Our target is a STAS/SEC14 domain-containing protein from Hymenobacter: MIYHSPEHNYLLAEWRGHHDSESARLGCQRLLQEVYKTGSKRLLNDSSEVFGEWKELAAWIGATFIPQLQQAGIEAIAWVNAMDWPARSCVASSVHHTPHPVVTIFDFDQLEEARHWLQAGS

And our starting binder is a nanobody of 117 residues: EVQLVESGGGLVQPGGSLTLSCAASGFTFSPYYMAWYRQAPGKKRELVAFIKISGRTFYMDSVKGRFTISRDNAKNSVYLQMNSLRAEDTAVYYCAAYDRATKDYSWGQGTLVTVSS

Modelled complex:
Amino acid sequence: MIYHSPEHNYLLAEWRGHHDSESARLGCQRLLQEVYKTGSKRLLNDSSEVFGEWKELAAWIGATFIPQLQQAGIEAIAWVNAMDWPARSCVASSVHHTPHPVVTIFDFDQLEEARHWLQAGS
Amino acid sequence: EVQLVESGGGLVQPGGSLTLSCAASGFTFSPYYMAWYRQAPGKKRELVAFIKISGRTFYMDSVKGRFTISRDNAKNSVYLQMNSLRAEDTAVYYCAAYDRATKDYSWGQGTLVTVSS
């Protein structure tokens, strides 16, 4: 599930549990809606507790969805990586397909470091 | 160079117990995150338990309360105590070490656990 937690000019997207391409796509759609609603420029994407594999969607996230976020006003994304090994492959694939460096990866135990990085990067 | 060697696998009856061990060489354990994964026939490799540098643990829901991960940094070893074993726990179990510097996992060769009557 995704939690919306607007705070200090950023959105928090918290992903938990098992995800497939369908649930991940629905989550992406909701996230884009929240960016438009709030006008947020910064995203903290916490995937630390995501399990499973969403290979089919990973390329689309990098090549299409992240550019959609940028078009909606997102200027920086801190992506907290998953601990689960198959999910880490999907994160890497998404970032690989992203055409511009808007994403900074933090490891699964660096959520607070990622938060501070977003707050400091004005 | 990191090397991981699992031991302790075998055949066990449902409801039984096993202790898996993983001995590491080529590094000191304390700066690494350690995990057990398993792969059942026809299935993908999945996380079983994870132990952070701090000693904090994480378990998949299906094994919580039955399995315990622990580490002994003096012996460069990680253990998986498996209790109340079920047929669905049958798998090859892999010890894994996550290296934060390389952002990658190192793997052992695996040890087979078979739970059968």

Let's look at the site, numbering each chain sequentially, with no antibody numbering scheme. The target presents Trp85, Pro86 and Arg88 in helical structure, and Glu49, Phe51, Glu53, Met83, Asp84, Asp107, Phe108 and Asp109 in loops. So a binder faces large hydrophobic side chains mixed with charges, most of them negative.

Keep in mind that every structure and binding effect here is computed, and none is measured. We compare each mutant with its parent, meaning the best design up to that point.

## Mutant 1: F50W+F58W+R100Q

So here's the deal with F50W+F58W+R100Q: it is predicted to bind the target far worse. In the parent's CDR2, Phe58 rests against the target's Phe51 and Met83, while Phe50 has no lasting contact. In CDR3, Arg100 forms a salt bridge with the target's Asp109.

The tryptophans add bulk and the glutamine removes a charge. The mutant cannot be placed reliably on the target, so we can't say which change does the damage. We keep the starting design.

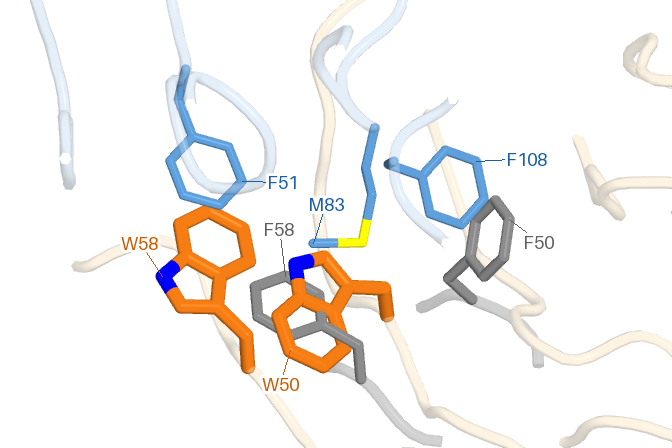
F50W and F58W near the target's Phe51, Met83 and Phe108, with old side chains in gray, new ones in orange and target residues in blue. These views use one predicted model apiece and draw its polar contacts as dashes; some don't hold up in repeat predictions, and the text doesn't count them.

## Mutant 2: F58A

Our calculations indicate that F58A disfavors complex formation. Alanine no longer reaches the target's Phe51 and Met83, although the binder's Phe50 now meets Phe51. Farther away, the binder's Tyr37 loses its hydrogen bond to the backbone of target Trp85, and its Tyr98 lets go of target Arg88.

A methyl group is probably too small to support this part of the interface. The parent stays.

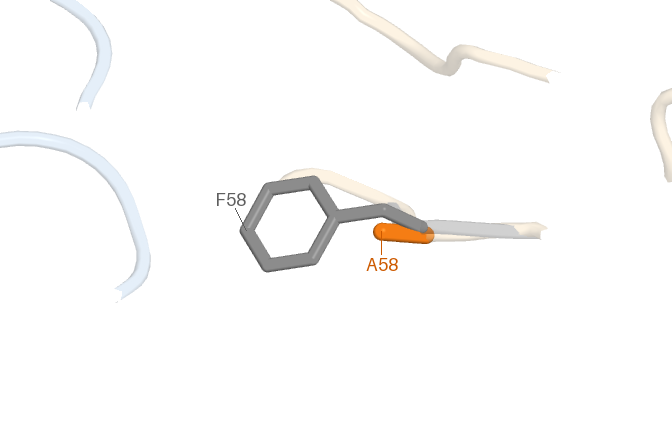
F58A, with the old binder laid onto the new pose.

## Mutant 3: Y33H+F58Y+Y105E

Versus the parent, Y33H+F58Y+Y105E is probably the much weaker binder. In the parent, Tyr33 of CDR1 lies against the target's Phe108 and Asp109. Tyr105 of CDR3 lies against the target's Trp85 and hydrogen-bonds to the backbone of its Met83.

No dependable complex emerges for the mutant. Swapping a ring for a negative charge at an already acidic site looks costly, but the smaller ring at 33 and the added hydroxyl at 58 could also contribute. We carry none of these forward.

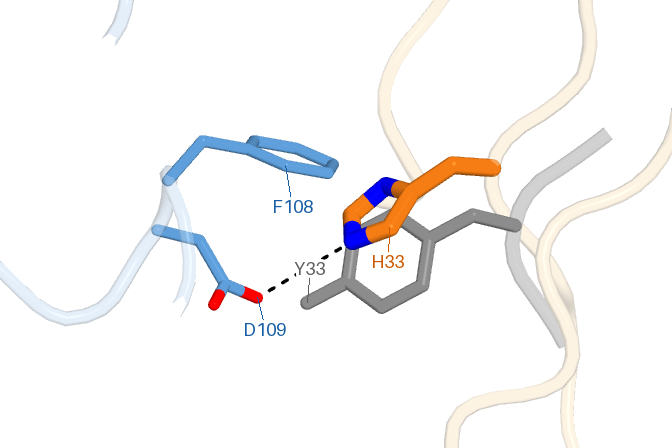
Y33H beside the target's Phe108 and Asp109.

## Mutant 4: P31S+R56G+F58V

For the set P31S+R56G+F58V, the predicted standing is that it outperforms the parent. Valine at 58 keeps the contacts with the target's Phe51 and Met83, and the binder's framework residue Leu47 gains contact with target Asp84. Binder positions 31 and 56 make no consistent contact before or after.

So valine can reach a patch that alanine cannot. Removing a proline and adding a glycine might also let the loops settle differently, but we can't credit any single change. This mutant becomes the parent.

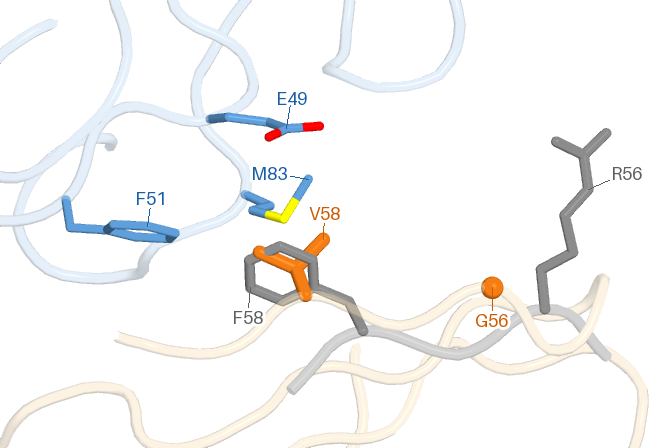
F58V and R56G with the target's Glu49, Phe51 and Met83.

## Mutant 5: F50I

With F50I on the binder, predicted affinity roughly matches the parent's. In our new parent, Phe50 sits against the target's Met83 and Phe108. Isoleucine holds on to Met83 alone, and the binder's Tyr33 loses both its packing and the hydrogen bond it now makes with target Asp109.

Those losses appear to cost little, so a ring is not essential at 50. With nothing gained, we keep phenylalanine.

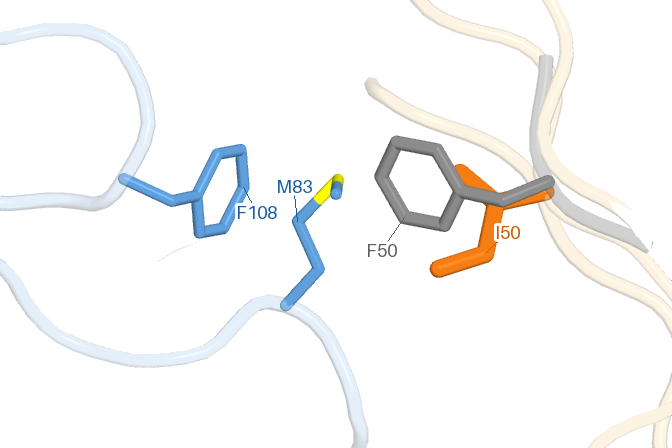
F50I next to the target's Met83 and Phe108.

## Mutant 6: Y59F

Here is the call for Y59F: predicted binding is essentially flat. Tyr59, in the binder's CDR2, only grazes the target's Phe51, and phenylalanine does the same. The hydroxyl seems to contribute little, and the parent is unchanged.

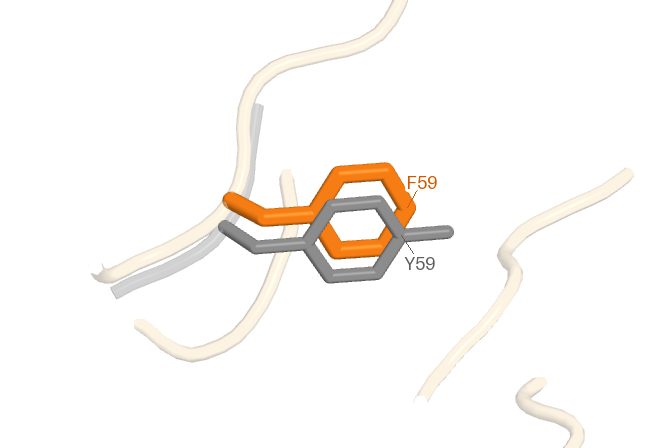
The Y59F change on the binder.

## Mutant 7: Y98R

Here's the deal with Y98R: we expect it to bind far worse. Tyr98, in the parent's CDR3, hydrogen-bonds to the target's Arg88 and Asp107 while pressing against Arg88 and Phe108. With arginine there, we get no trustworthy bound structure.

You might think a positive charge would suit the target's Asp107. But it would also sit near Arg88, and the ring would be gone, either of which could account for the drop. Tyr98 stays.

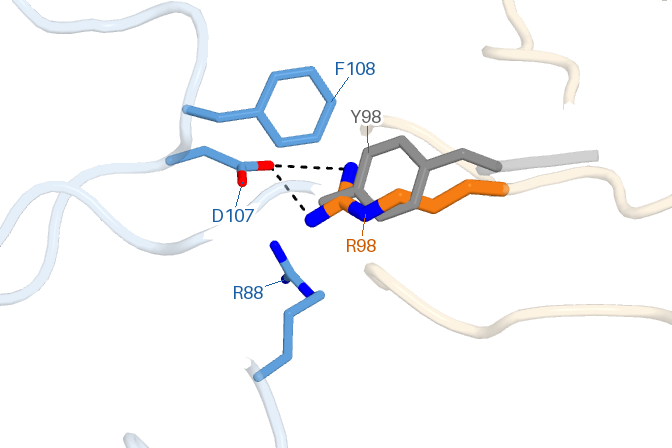
Y98R among the target's Arg88, Asp107 and Phe108.

## Mutant 8: Y98F+R100F+Y105H

Our calculations indicate that Y98F+R100F+Y105H strongly disfavors the complex. All these changes fall in CDR3. Position 98 loses the hydroxyl suited to the target's Arg88 and Asp107, position 100 loses the charge that pairs with Asp109, and position 105 offers Trp85 a smaller ring.

The mutant's placement is too uncertain to read contacts from. Simply having rings along this loop is apparently not enough, though we can't divide the blame. We stay with the parent.

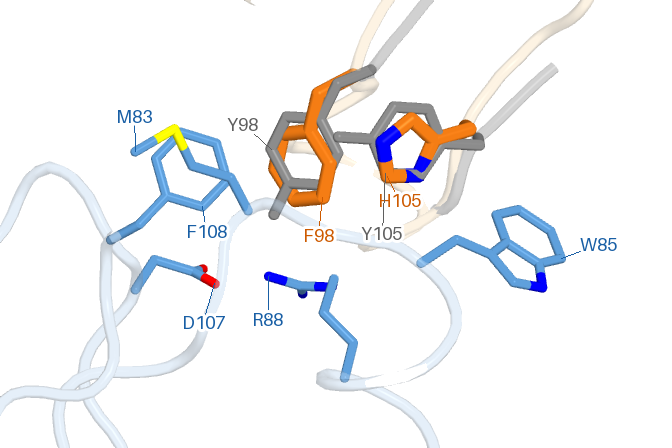
Y98F and Y105H with the target's Met83, Trp85, Arg88, Asp107 and Phe108.

## Mutant 9: Y33R+F50P+Y105A

Next to the parent, Y33R+F50P+Y105A is predicted to be the weaker binder by a wide margin. It strips away rings that cover the target's Phe108, Met83 and Trp85, and no convincing complex remains.

Lost hydrophobic packing is a plausible cause, and proline could also distort the binder's backbone at 50. This mutant can't separate those effects, and we set it aside.

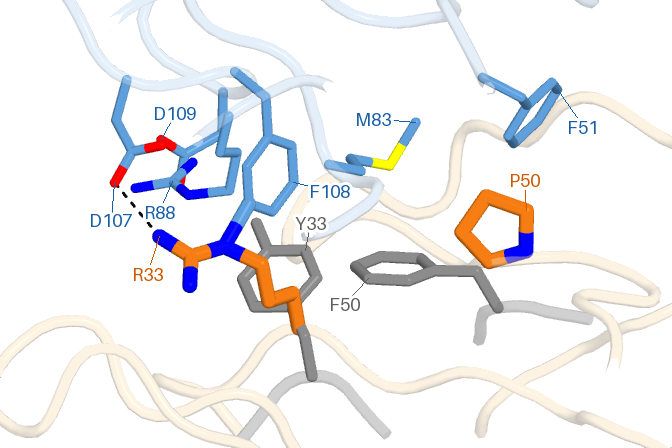
Y33R and F50P with target residues including Phe51, Met83, Phe108 and Asp109.

## Mutant 10: Y33S

The change is Y33S, and its computed standing is about level with the parent. The binder's Tyr33 leans on the target's Phe108 and Asp109 and hydrogen-bonds to the latter. Serine merely brushes Phe108.

The contacts don't explain why that costs so little. Notice that a residue can look busy in a structure and still be replaceable. We retain Tyr33.

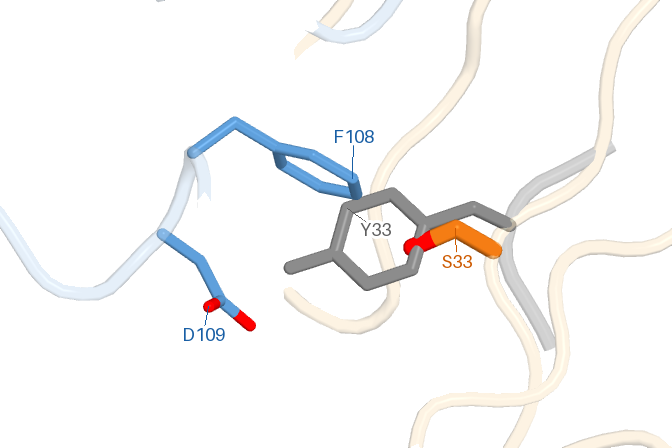
Y33S near the target's Phe108 and Asp109.

## Mutant 11: Y59W

Put Y59W on the binder, and modelled affinity stays about where it is. Tyrosine's faint touch on the target's Phe51 disappears, and tryptophan finds no stable partner on the target. The larger ring seems to buy nothing, so we don't take it forward.

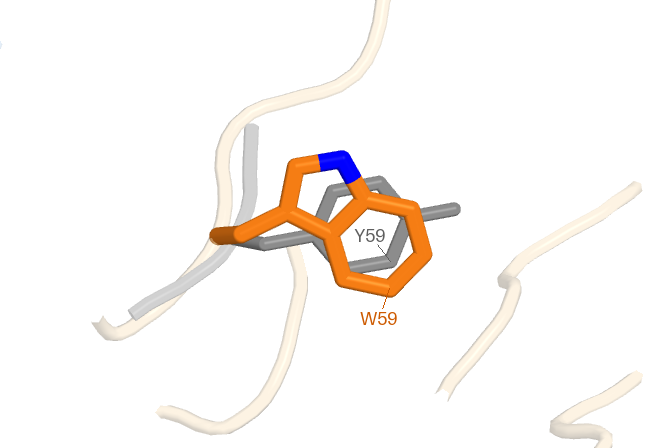
The Y59W change on the binder.

## Mutant 12: R100K

The call for R100K is that predicted binding is about flat. The binder's Arg100 pairs with target Asp109. Lysine keeps that salt bridge, packs against the same residue and also bridges to target Asp107.

Either positive side chain seems to suit this acidic loop. Extra salt bridges need not add stability, since charges give up favorable contact with water to form them. Arg100 remains.

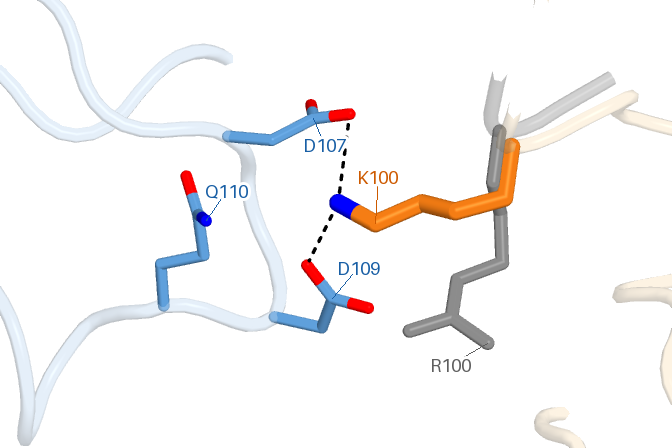
R100K with the target's Asp107, Asp109 and Gln110.

## Mutant 13: Y59V

So here's the deal with Y59V: it is predicted to bind better. Valine itself makes no persistent contact, giving up tyrosine's light touch on the target's Phe51. But its neighbor in the binder, Met60, now settles against Phe51.

Phenylalanine and tryptophan make little difference at 59, so perhaps a small, beta-branched residue helps position the neighbor in a way that rings don't. This mutant is our new parent.

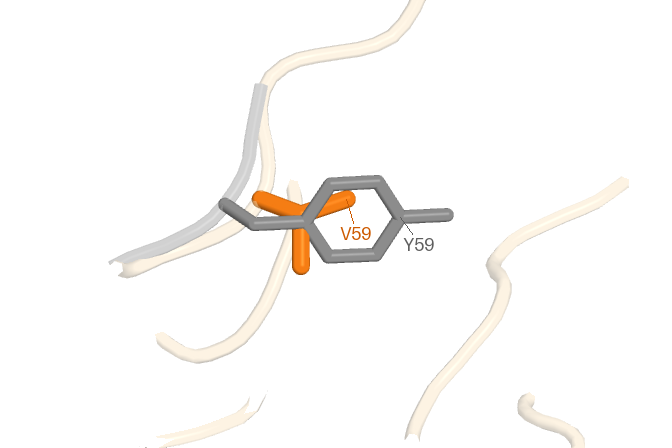
The Y59V change on the binder.

## Mutant 14: Y33L+Y98S+K103N

Our calculations indicate that Y33L+Y98S+K103N heavily disfavors binding. In the parent, Tyr33 and Tyr98 both meet the target's Phe108, Tyr98 also engages Arg88 and Asp107, and Lys103 has a backbone hydrogen bond with Arg88. The mutant has no well-defined position on the target.

Given Y98R, losing Tyr98 is a reasonable suspect, but the accompanying changes are untested alone. The parent stands.

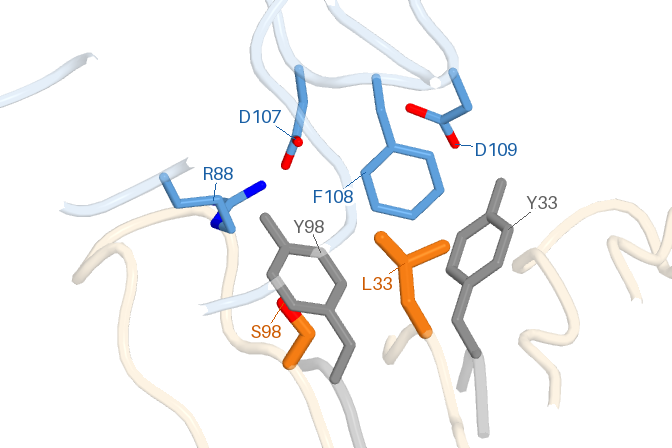
Y98S and Y33L with the target's Arg88, Asp107, Phe108 and Asp109.

## Mutant 15: F50D

Versus the parent, F50D is expected to be a far weaker binder. The phenylalanine it replaces lies against the target's Met83 and Phe108, and with aspartate we get no reliable complex.

The likely trouble is that a carboxylate would have to shed water to sit against hydrophobic side chains that offer it no compensating charge. We keep Phe50.

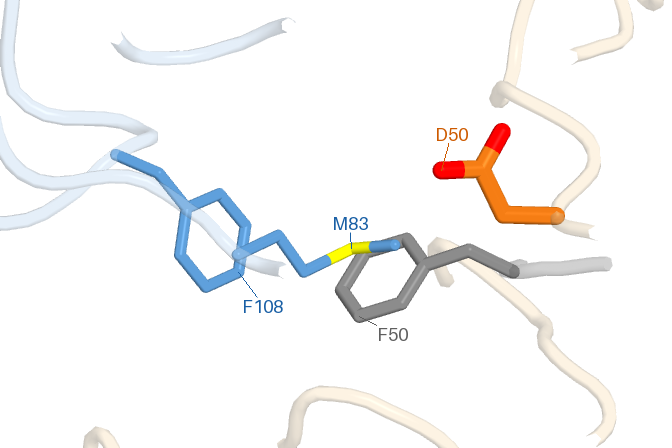
F50D beside the target's Met83 and Phe108.

## Mutant 16: Y105V

For Y105V, the predicted standing is that it greatly underperforms the parent. The binder's Tyr105 both packs against target Trp85 and hydrogen-bonds to the backbone of target Met83.

We have no credible arrangement to inspect for the mutant, but valine is short and lacks a hydroxyl, so it probably can't do both jobs. This time the effect belongs to position 105 alone, and tyrosine stays.

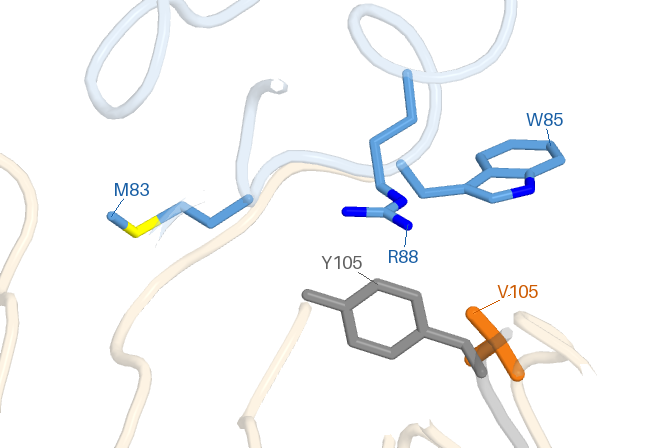
Y105V with the target's Met83, Trp85 and Arg88.

## Mutant 17: K52F

With K52F on the binder, computed affinity increases relative to the parent. Lys52 in CDR2 has no regular partner on the target, whereas phenylalanine reaches the target's Phe108. The binder's Lys103 also gains packing against target Asp107, while Tyr98 stops packing there and Val58 slips away from target Phe51.

The new contact between aromatic rings plausibly outweighs those losses. We adopt this mutant as the parent.

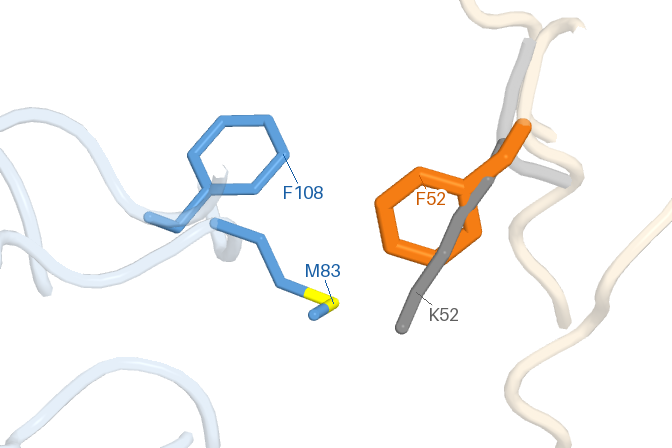
K52F near the target's Met83 and Phe108.

## Mutant 18: Y33F

Here is the call for Y33F: predicted binding is down. The ring still meets the target's Phe108 and Asp109, but the hydrogen bond to Asp109 is gone. The binder's Lys103 loses its salt bridge and packing with target Asp107, and its Lys44 loses packing with target Glu53. In exchange, the binder's Leu47, Phe52 and Tyr98 gain contact with Asp84, Met83 and Asp107, respectively.

It's tempting to blame the hydrogen bond, but Y33S loses it too, in an earlier parent, with little effect. Perhaps a fully nonpolar ring beside the aspartate is the problem, or perhaps the wider rearrangement is. We keep Tyr33.

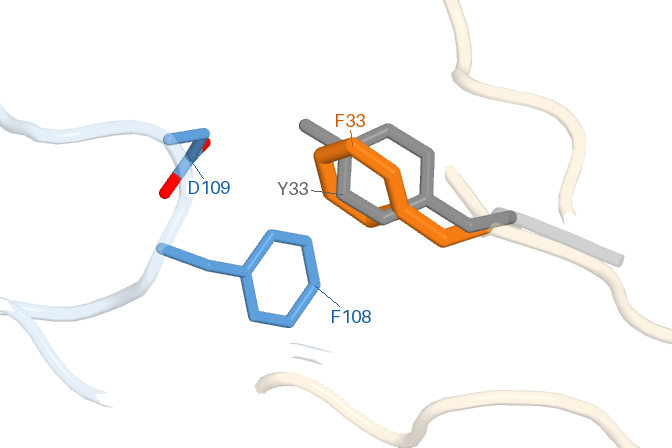
Y33F beside the target's Phe108 and Asp109.

## Mutant 19: F50L

And here's the deal with F50L: it is predicted to bind far worse. Leucine loses phenylalanine's contact with the target's Met83 and only skims Phe108, and the binder's Lys103 stops packing against target Asp107.

Compare isoleucine, which keeps Met83 and is tolerated. Shape and contact with Met83 may matter more than hydrophobicity alone, although these mutants have different parents. Phe50 stays.

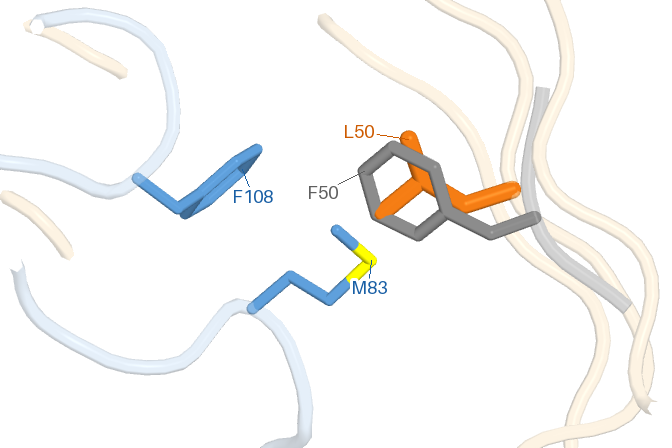
F50L with the target's Met83 and Phe108.

## The resulting design

Our best design is mutant 17, which carries P31S+K52F+R56G+F58V+Y59V. It is predicted to bind far better than the start, and its interface is modelled with confidence.

Here is its sequence: EVQLVESGGGLVQPGGSLTLSCAASGFTFSSYYMAWYRQAPGKKRELVAFIFISGGTVVMDSVKGRFTISRDNAKNSVYLQMNSLRAEDTAVYYCAAYDRATKDYSWGQGTLVTVSS

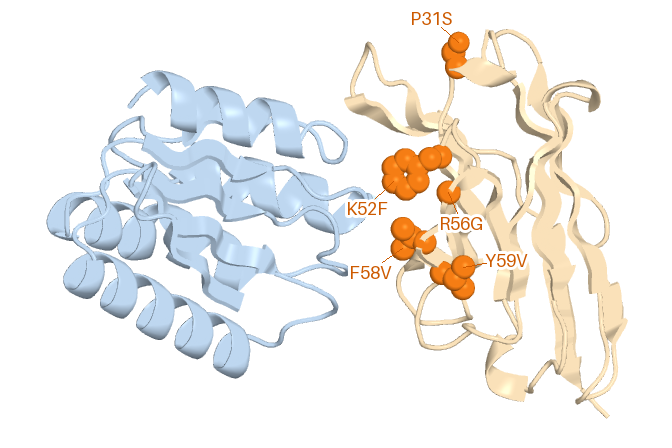
The whole final complex, with the target in pale blue, the binder in pale orange and the side chains that differ from the start as orange spheres.

So what does this target want? Above all, the predictions favor tyrosines at binder positions 98 and 105, where packing comes together with hydrogen bonding. Tyr98 engages the target's Arg88, Asp107 and Phe108, while Tyr105 engages Trp85 and the Met83 backbone. The binder's framework residues Tyr37 and Trp107 also meet Trp85, though we have not varied them.

Over the target's Phe51, Met83 and Phe108, the predictions favor hydrophobic side chains of particular shapes. On the binder, that means phenylalanine at 52 and phenylalanine at 50, where isoleucine is tolerated in an earlier parent. Valine serves at 58, and valine at 59 seems to help Met60 reach the target.

Toward the target's acidic residues, the modelled binder presents positive charges: arginine or lysine at 100 for Asp109, with Lys103 at Asp107 and Lys44 at Glu53, neither of those two tested alone. Position 33 keeps tyrosine, with serine an apparent alternative.

The predictions argue against giving up either CDR3 tyrosine, putting aspartate or leucine at 50, trimming 58 to alanine, or using phenylalanine at 33.